A nanobody against an Smr domain-containing protein

The surface this nanobody covers is mostly helical, with nonpolar side chains lying among glutamates, glutamines and arginines. It belongs to an Smr domain-containing protein from a Planctomycetota bacterium.

The target sequence: MDEQRDPSQAGRKIDLHGLRPEQALRRLFGALQTARVRGWTEVVVITGRGWGNDTGVAVLRGVVEAWLREEQARLVGVKSFSRQSHGGALDVCLRGRGEAERT

The starting binder: QVQLVEYGGGSVQAGGYLRLSCVASGSISSIISEGWYRQAPGKERELVASINFLDFPIYADSVKGRFTISRDNAKNTVYLQMNSLKPEDTAVYYCAALLLIGRLKRYWGQGTQVTVSS

Backbone model:
Amino acid sequence: MDEQRDPSQAGRKIDLHGLRPEQALRRLFGALQTARVRGWTEVVVITGRGWGNDTGVAVLRGVVEAWLREEQARLVGVKSFSRQSHGGALDVCLRGRGEAERT
Amino acid sequence: QVQLVEYGGGSVQAGGYLRLSCVASGSISSIISEGWYRQAPGKERELVASINFLDFPIYADSVKGRFTISRDNAKNTVYLQMNSLKPEDTAVYYCAALLLIGRLKRYWGQGTQVTVSS
Repeated sequence: MDEQRDPSQAGRKIDLHGLRPEQALRRLFGALQTARVRGWTEVVVITGRGWGNDTGVAVLRGVVEAWLREEQARLVGVKSFSRQSHGGALDVCLRGRGEAERT
Repeated sequence: QVQLVEYGGGSVQAGGYLRLSCVASGSISSIISEGWYRQAPGKERELVASINFLDFPIYADSVKGRFTISRDNAKNTVYLQMNSLKPEDTAVYYCAALLLIGRLKRYWGQGTQVTVSS
């Protein structure tokens, strides 16, 4: 039970803040592939908090969320995601090894 | 805007092969992935294969080992080599591109019919 909450796997973070959207998607895809190979079932994707919003941070968060809904993200292992309450990060759930894809 | 034109559809017998191509023009520098979808009569459109801007291919389970996606960046063309075709591969095949222009937007080709007879 505690193995999936082992500190060595807990809180894996993919830091995208400050990146241009294209570069952020490149990093996100590579990091998700790595997470899948390692069998991780949860990662935190950091997009940053926008205080003036409508600038680069809001654009980046929107692009990342839209991509996480794409079929390519599902095929690389994304099950679902949700925004953290402060709005600067997403909790992303991944399929474990051998887990069947859900519709 | 981007325009996508599919080529290479047609009719073949089961066990045969076809190669589809998709030529992209327009705002092609904004494309972050390209792929092939298919829609059979009475079914929803489904992803067949996709290749991203890092040239990593991803395949639907139903076509793994039989279909290969590849890209020729010099010709702005994406290919789908379809081998060991089965009647259940019969569908209209659509090229699609995902563009990043402020936000993500998907563009579609007009589709090409693939018919596999038993």

All structures here are predicted, and the binding outcomes are computed from them rather than measured. Numbering is sequential along each chain, with no antibody scheme. Each round alters the baseline, the best design so far, and only improvements carry forward.

Round 1 makes Phe56→Tyr/Ile58→Leu in the binder's second binding loop, CDR2. Phe56 rests on target Phe29 and Gln33, and Ile58 on target Phe29, Leu75 and Val76. Think of the pair as a predicted upgrade to binding, and the new baseline. Tyr56 keeps the same partners, while Leu58 meets target Gln72 and Leu75. Leucine's different branching may fit better, but neither substitution can be credited alone.

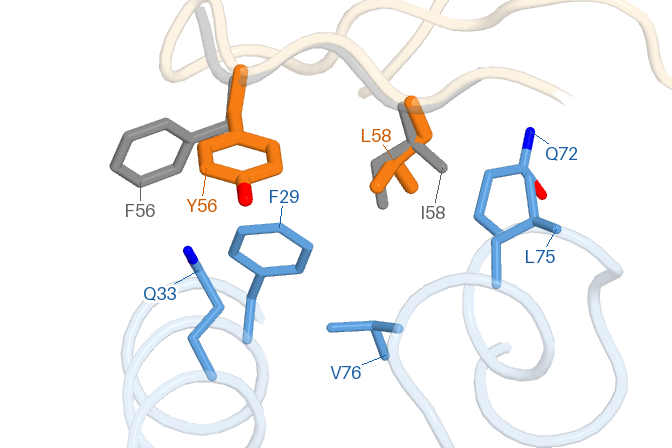
Phe56→Tyr/Ile58→Leu, with old side chains gray, new ones orange, and target Phe29, Gln33, Gln72, Leu75 and Val76 blue. The close-ups each come from a single predicted structure, whose polar contacts are dashed; the text goes by what most predictions agree on, which may be fewer bonds.

Round 2 tries Leu98→Tyr/Gly102→Trp in CDR3, where Leu98 lies against target Glu70 and Gly102 grazes target Val59 and Val63. This variant loses much of its predicted affinity. No reliable complex emerges, perhaps because one or both rings lack room.

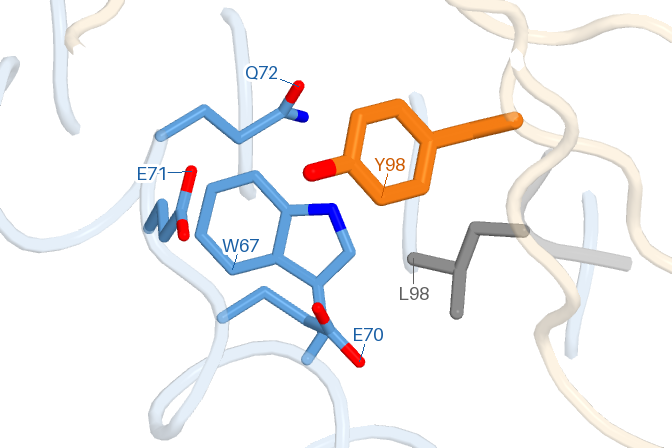
Leu98→Tyr beside target Trp67, Glu70, Glu71 and Gln72.

Round 3 combines Ser33→Arg/Phe53→Tyr. Ser33, in CDR1, brushes target Gln72, and Phe53, in CDR2, leans on target Glu22 and Arg26. Modelled binding strength seems far lower than the baseline's. The binder cannot be placed with confidence, so contacts cannot show which substitution is responsible.

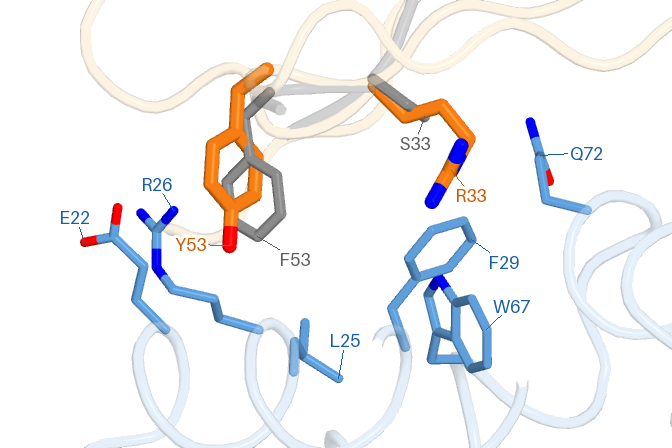
Ser33→Arg/Phe53→Tyr overlaid on the baseline pose, near target Glu22, Arg26 and Gln72.

Round 4 makes Ser33→Tyr, replacing the serine that skims target Gln72. This binder is expected to bind less avidly than the baseline. The ring reaches target Phe29, Trp67 and Gln72, but binder Asp61 now approaches target Glu101. Crowding or repulsion between those acids may outweigh the added packing.

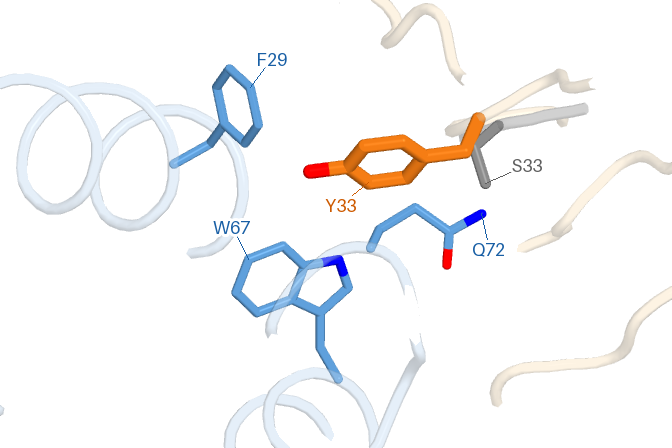
Ser33→Tyr with target Phe29, Trp67 and Gln72.

Round 5 examines Arg106→Thr in CDR3, where the arginine forms a salt bridge with target Glu70. Predicted binding is greatly diminished. The model finds no dependable arrangement, plausibly because short, neutral threonine cannot replace the charge pairing.

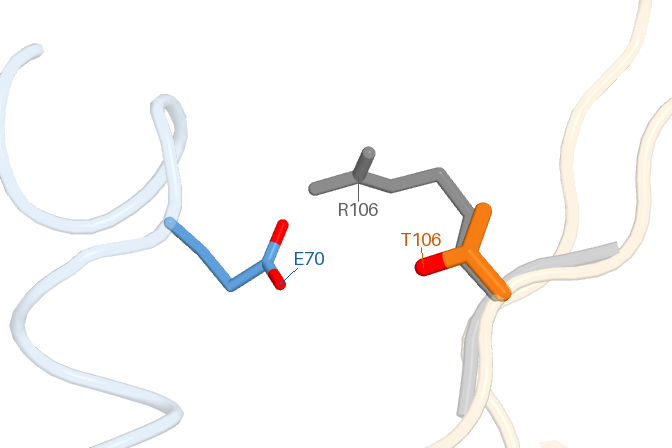
Arg106→Thr overlaid on the baseline pose, beside target Glu70.

Round 6 makes Leu100→Ser, at a CDR3 leucine nestled against target Pro21, Glu22 and Val63. On this prediction, binding would be much weaker. Serine only grazes Pro21 and Val63. Binder Ile32 and Leu104 gain packing on target Leu25 and Val63 respectively, apparently too little to replace the lost nonpolar bulk.

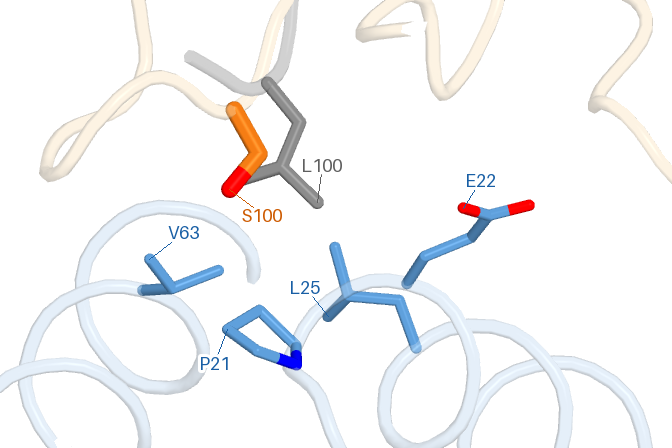
Leu100→Ser among target Pro21, Glu22, Leu25 and Val63.

Round 7 pairs Ser50→Thr/Leu100→Phe, changing that same leucine and a CDR2 serine that lightly touches target Gln72. Think of this as a large downgrade to predicted binding. Thr50 makes only glancing contact, while Phe100 adds target Val59 and binder Ile32 gains target Glu22 and Leu25. However, binder Leu58 and Leu98 leave target Gln72 and Glu70 respectively, and binder Asp61 again nears target Glu101. The added bulk may shift the whole interface.

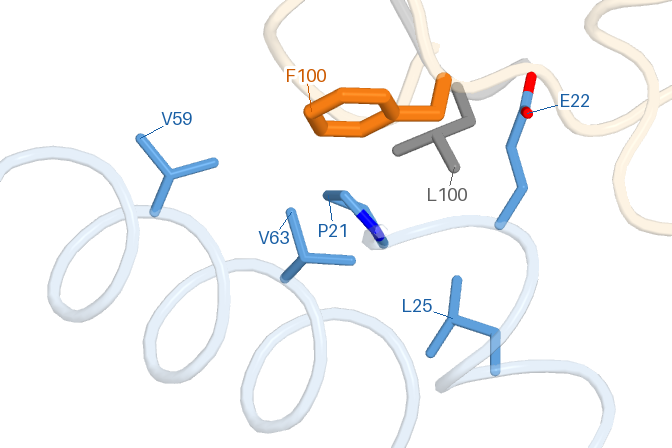
Leu100→Phe among target Pro21, Glu22, Val59 and Val63.

Round 8 isolates Phe53→Tyr, at the binder ring lying on target Glu22 and Arg26. The variant loses predicted affinity. Tyrosine keeps Arg26 but gives up Glu22, and binder Asp61 draws close to target Glu101. The extra hydroxyl may disturb how the ring sits.

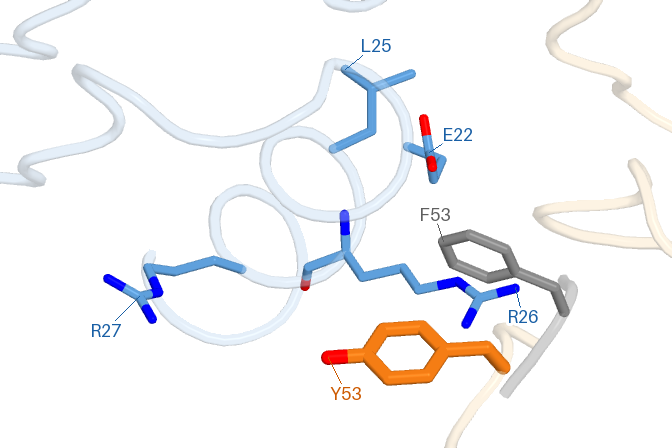
Phe53→Tyr near target Glu22, Leu25, Arg26 and Arg27.

Round 9 tries Arg106→Asp at the salt bridge to target Glu70. Computed binding strength seems far lower than the baseline's. No trustworthy complex results, as might be expected when two negative charges replace an attractive pair.

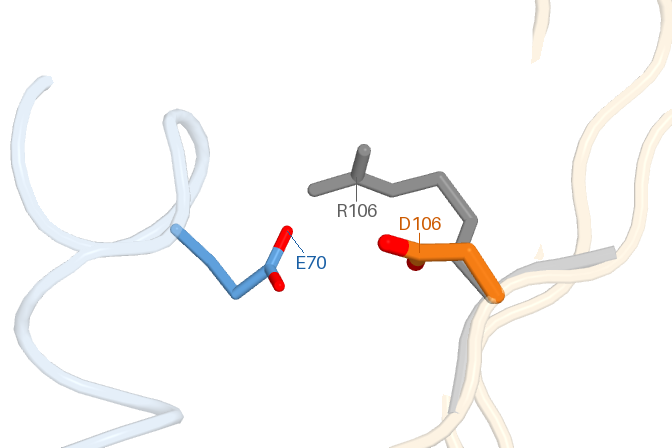
Arg106→Asp overlaid on the baseline pose, beside target Glu70.

Round 10 makes Leu58→Phe/Leu100→Phe. The first leucine contacts target Gln72 and Leu75, the second target Pro21, Glu22 and Val63. By prediction, this binder should bind far less avidly than the baseline. Its placement is uncertain, and rigid rings may fit poorly where the leucines sit.

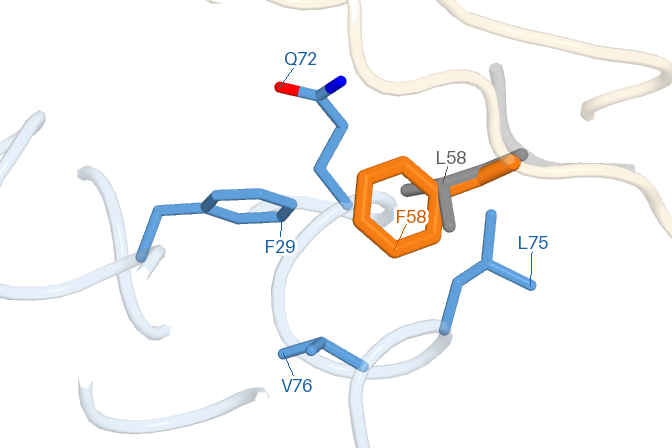
Leu58→Phe with target Phe29, Gln72, Leu75 and Val76.

Round 11 examines Ile28→Thr, at a CDR1 position without steady target contact. Predicted binding is enhanced, and the substitution joins the baseline. Threonine makes no lasting contact either, so the contacts do not explain the gain.

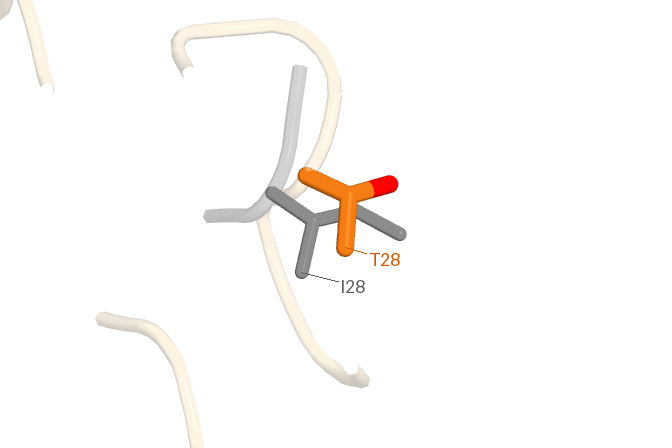
Ile28→Thr, with no target residue close enough to draw.

Round 12 tries Ile32→Met/Leu58→Ile. Binder Ile32 brushes target Leu25 and Trp67, while Leu58 now rests on target Gln72, Leu75 and Val76. On this prediction, the pair would make binding much weaker. Met32 settles against Leu25, but Ile58 misses Val76. Binder Leu47, in the framework, loses target Gln72 and Leu75, and binder Phe53 loses target Glu22, suggesting that the disturbance spreads.

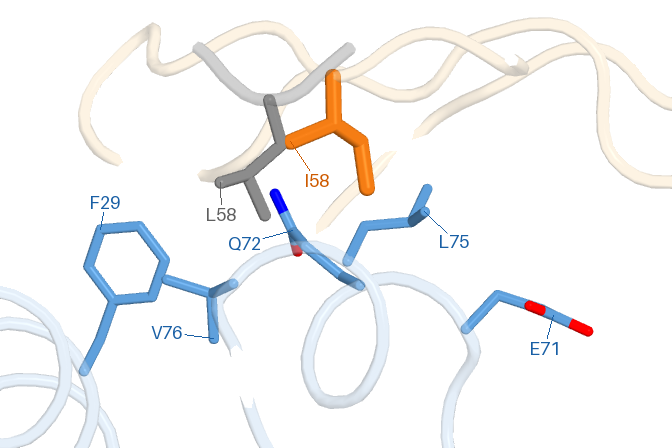
Leu58→Ile with target Phe29, Gln72, Leu75 and Val76.

Round 13 makes Leu58→Trp at the same patch of target Gln72, Leu75 and Val76. Think of it as a predicted downgrade to binding. Tryptophan retains only Leu75, and binder Asn52 trades target Phe29 for Gln72. The large ring probably cannot settle as leucine does.

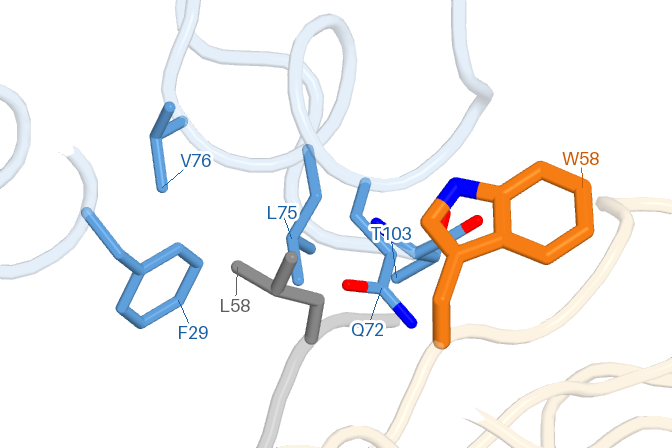
Leu58→Trp with target Phe29, Gln72, Leu75 and Val76.

Round 14 combines Ile32→Phe/Asn52→Tyr. Binder Ile32 skims target Leu25 and Trp67, and Asn52, in CDR2, lies against target Phe29. The variant loses affinity in the model. Phe32 contacts Leu25, and Tyr52 meets target Phe29, Trp67 and Gln72, hydrogen bonding to Trp67. Binder Leu58 loses target Val76, so the new contacts may come at the expense of the existing fit.

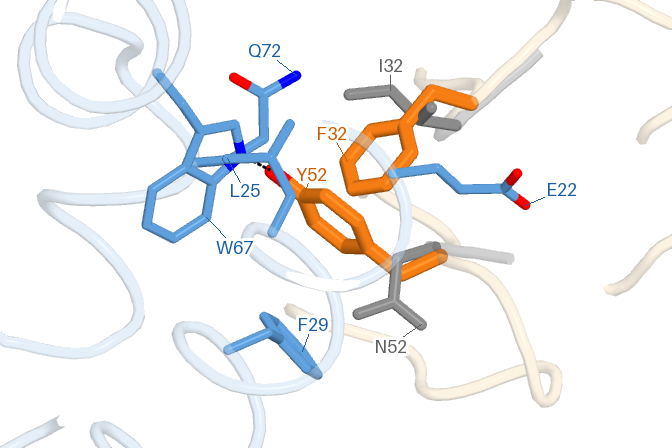
Ile32→Phe/Asn52→Tyr near target Leu25, Phe29, Trp67 and Gln72.

Round 15 isolates Ser33→Arg, at the light contact with target Gln72. Predicted binding strength seems far lower than the baseline's. No convincing complex forms, suggesting that this spot cannot accommodate a long, charged side chain.

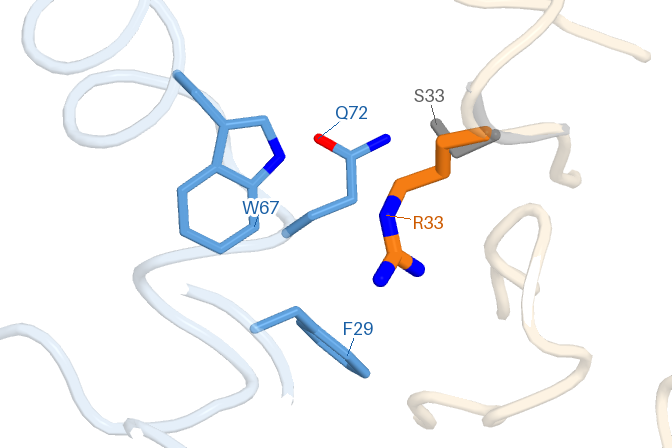
Ser33→Arg overlaid on the baseline pose, near target Phe29, Trp67 and Gln72.

Round 16 pairs Ser33→Gly/Asn52→Tyr, where serine grazes target Gln72 and asparagine rests on target Phe29. This binder is expected to bind less avidly than the baseline. Gly33 has no steady partner, and Tyr52 repeats its round 14 contacts. Binder Phe53 and Leu54 lose target Glu22 and Arg26 respectively, so tyrosine's bulk or glycine's flexibility may displace CDR2.

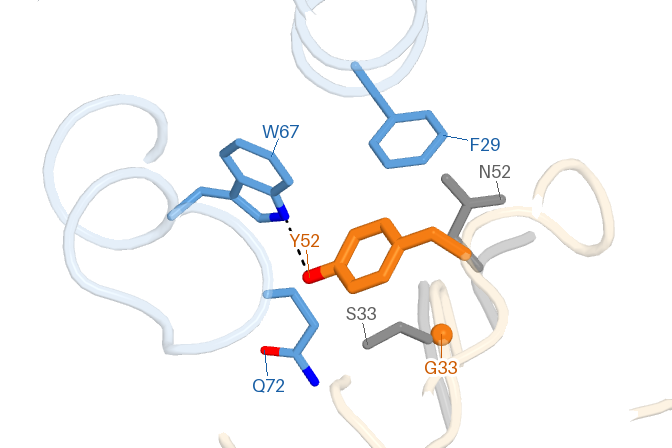
Ser33→Gly/Asn52→Tyr near target Phe29, Trp67 and Gln72.

Round 17 examines Leu100→Arg, at the leucine covering target Pro21, Glu22 and Val63. Computed binding is sharply diminished. The binder finds no reliable position. Despite the nearby glutamate, this site seems to prefer a medium-sized nonpolar side chain, consistent with the serine and phenylalanine variants.

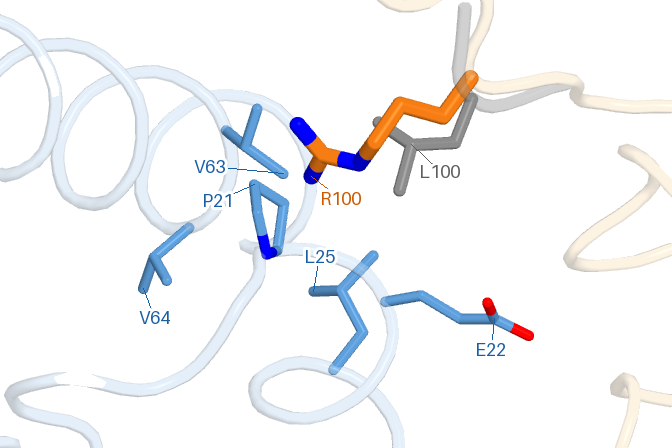
Leu100→Arg overlaid on the baseline pose, among target Pro21, Glu22, Leu25 and Val63.

Round 18 makes Arg106→Lys at the salt bridge to target Glu70. On this prediction, binding would be stronger, and the substitution is kept. Lysine preserves the bridge, and binder Ser33 gains a hydrogen bond to target Gln72. Unlike threonine and aspartate, lysine supplies a positive charge, and its slimmer tip may let the binder settle better.

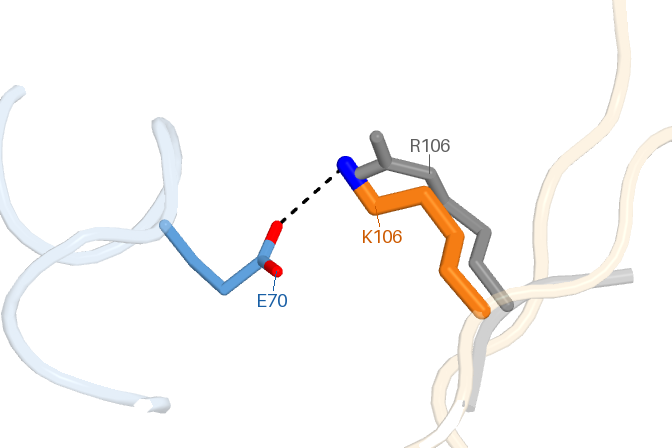
Arg106→Lys beside target Glu70.

The best design overall carries Ile28→Thr/Phe56→Tyr/Ile58→Leu/Arg106→Lys. It is predicted to bind far better than the starting binder, with a confidently modelled interface, although binder Lys64 sits near the like-charged target Arg36.

Its sequence: QVQLVEYGGGSVQAGGYLRLSCVASGSTSSIISEGWYRQAPGKERELVASINFLDYPLYADSVKGRFTISRDNAKNTVYLQMNSLKPEDTAVYYCAALLLIGRLKKYWGQGTQVTVSS

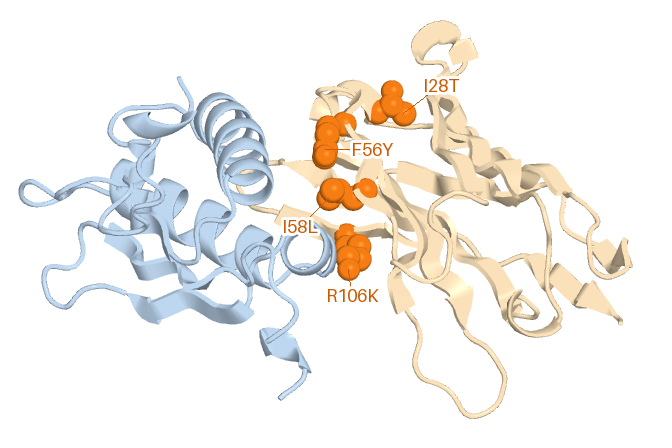
The whole final complex, with the target pale blue, the binder pale orange, and side chains that differ from the start as orange spheres.

For this target, the predictions favor a positive charge at binder position 106 facing target Glu70, with lysine ahead of arginine. They favor leucine at 100 against target Pro21, Glu22 and Val63, phenylalanine at 53 against target Glu22 and Arg26, and a small, polar serine at 33 beside target Gln72. Leucine at 58, on target Leu75 and Val76, is favored together with tyrosine at 56, and threonine at 28 helps for unexplained reasons. Binder Leu47, Asn52, Leu54, Leu98 and Leu104 complete the packing, though none is tested alone.

The predictions disfavor removing or reversing the charge at 106, putting a polar or charged residue at 100, and adding bulk at 33 or 58. Larger aromatic side chains often make new contacts here while modelled binding still falls, so each added contact has to be weighed against what shifts elsewhere.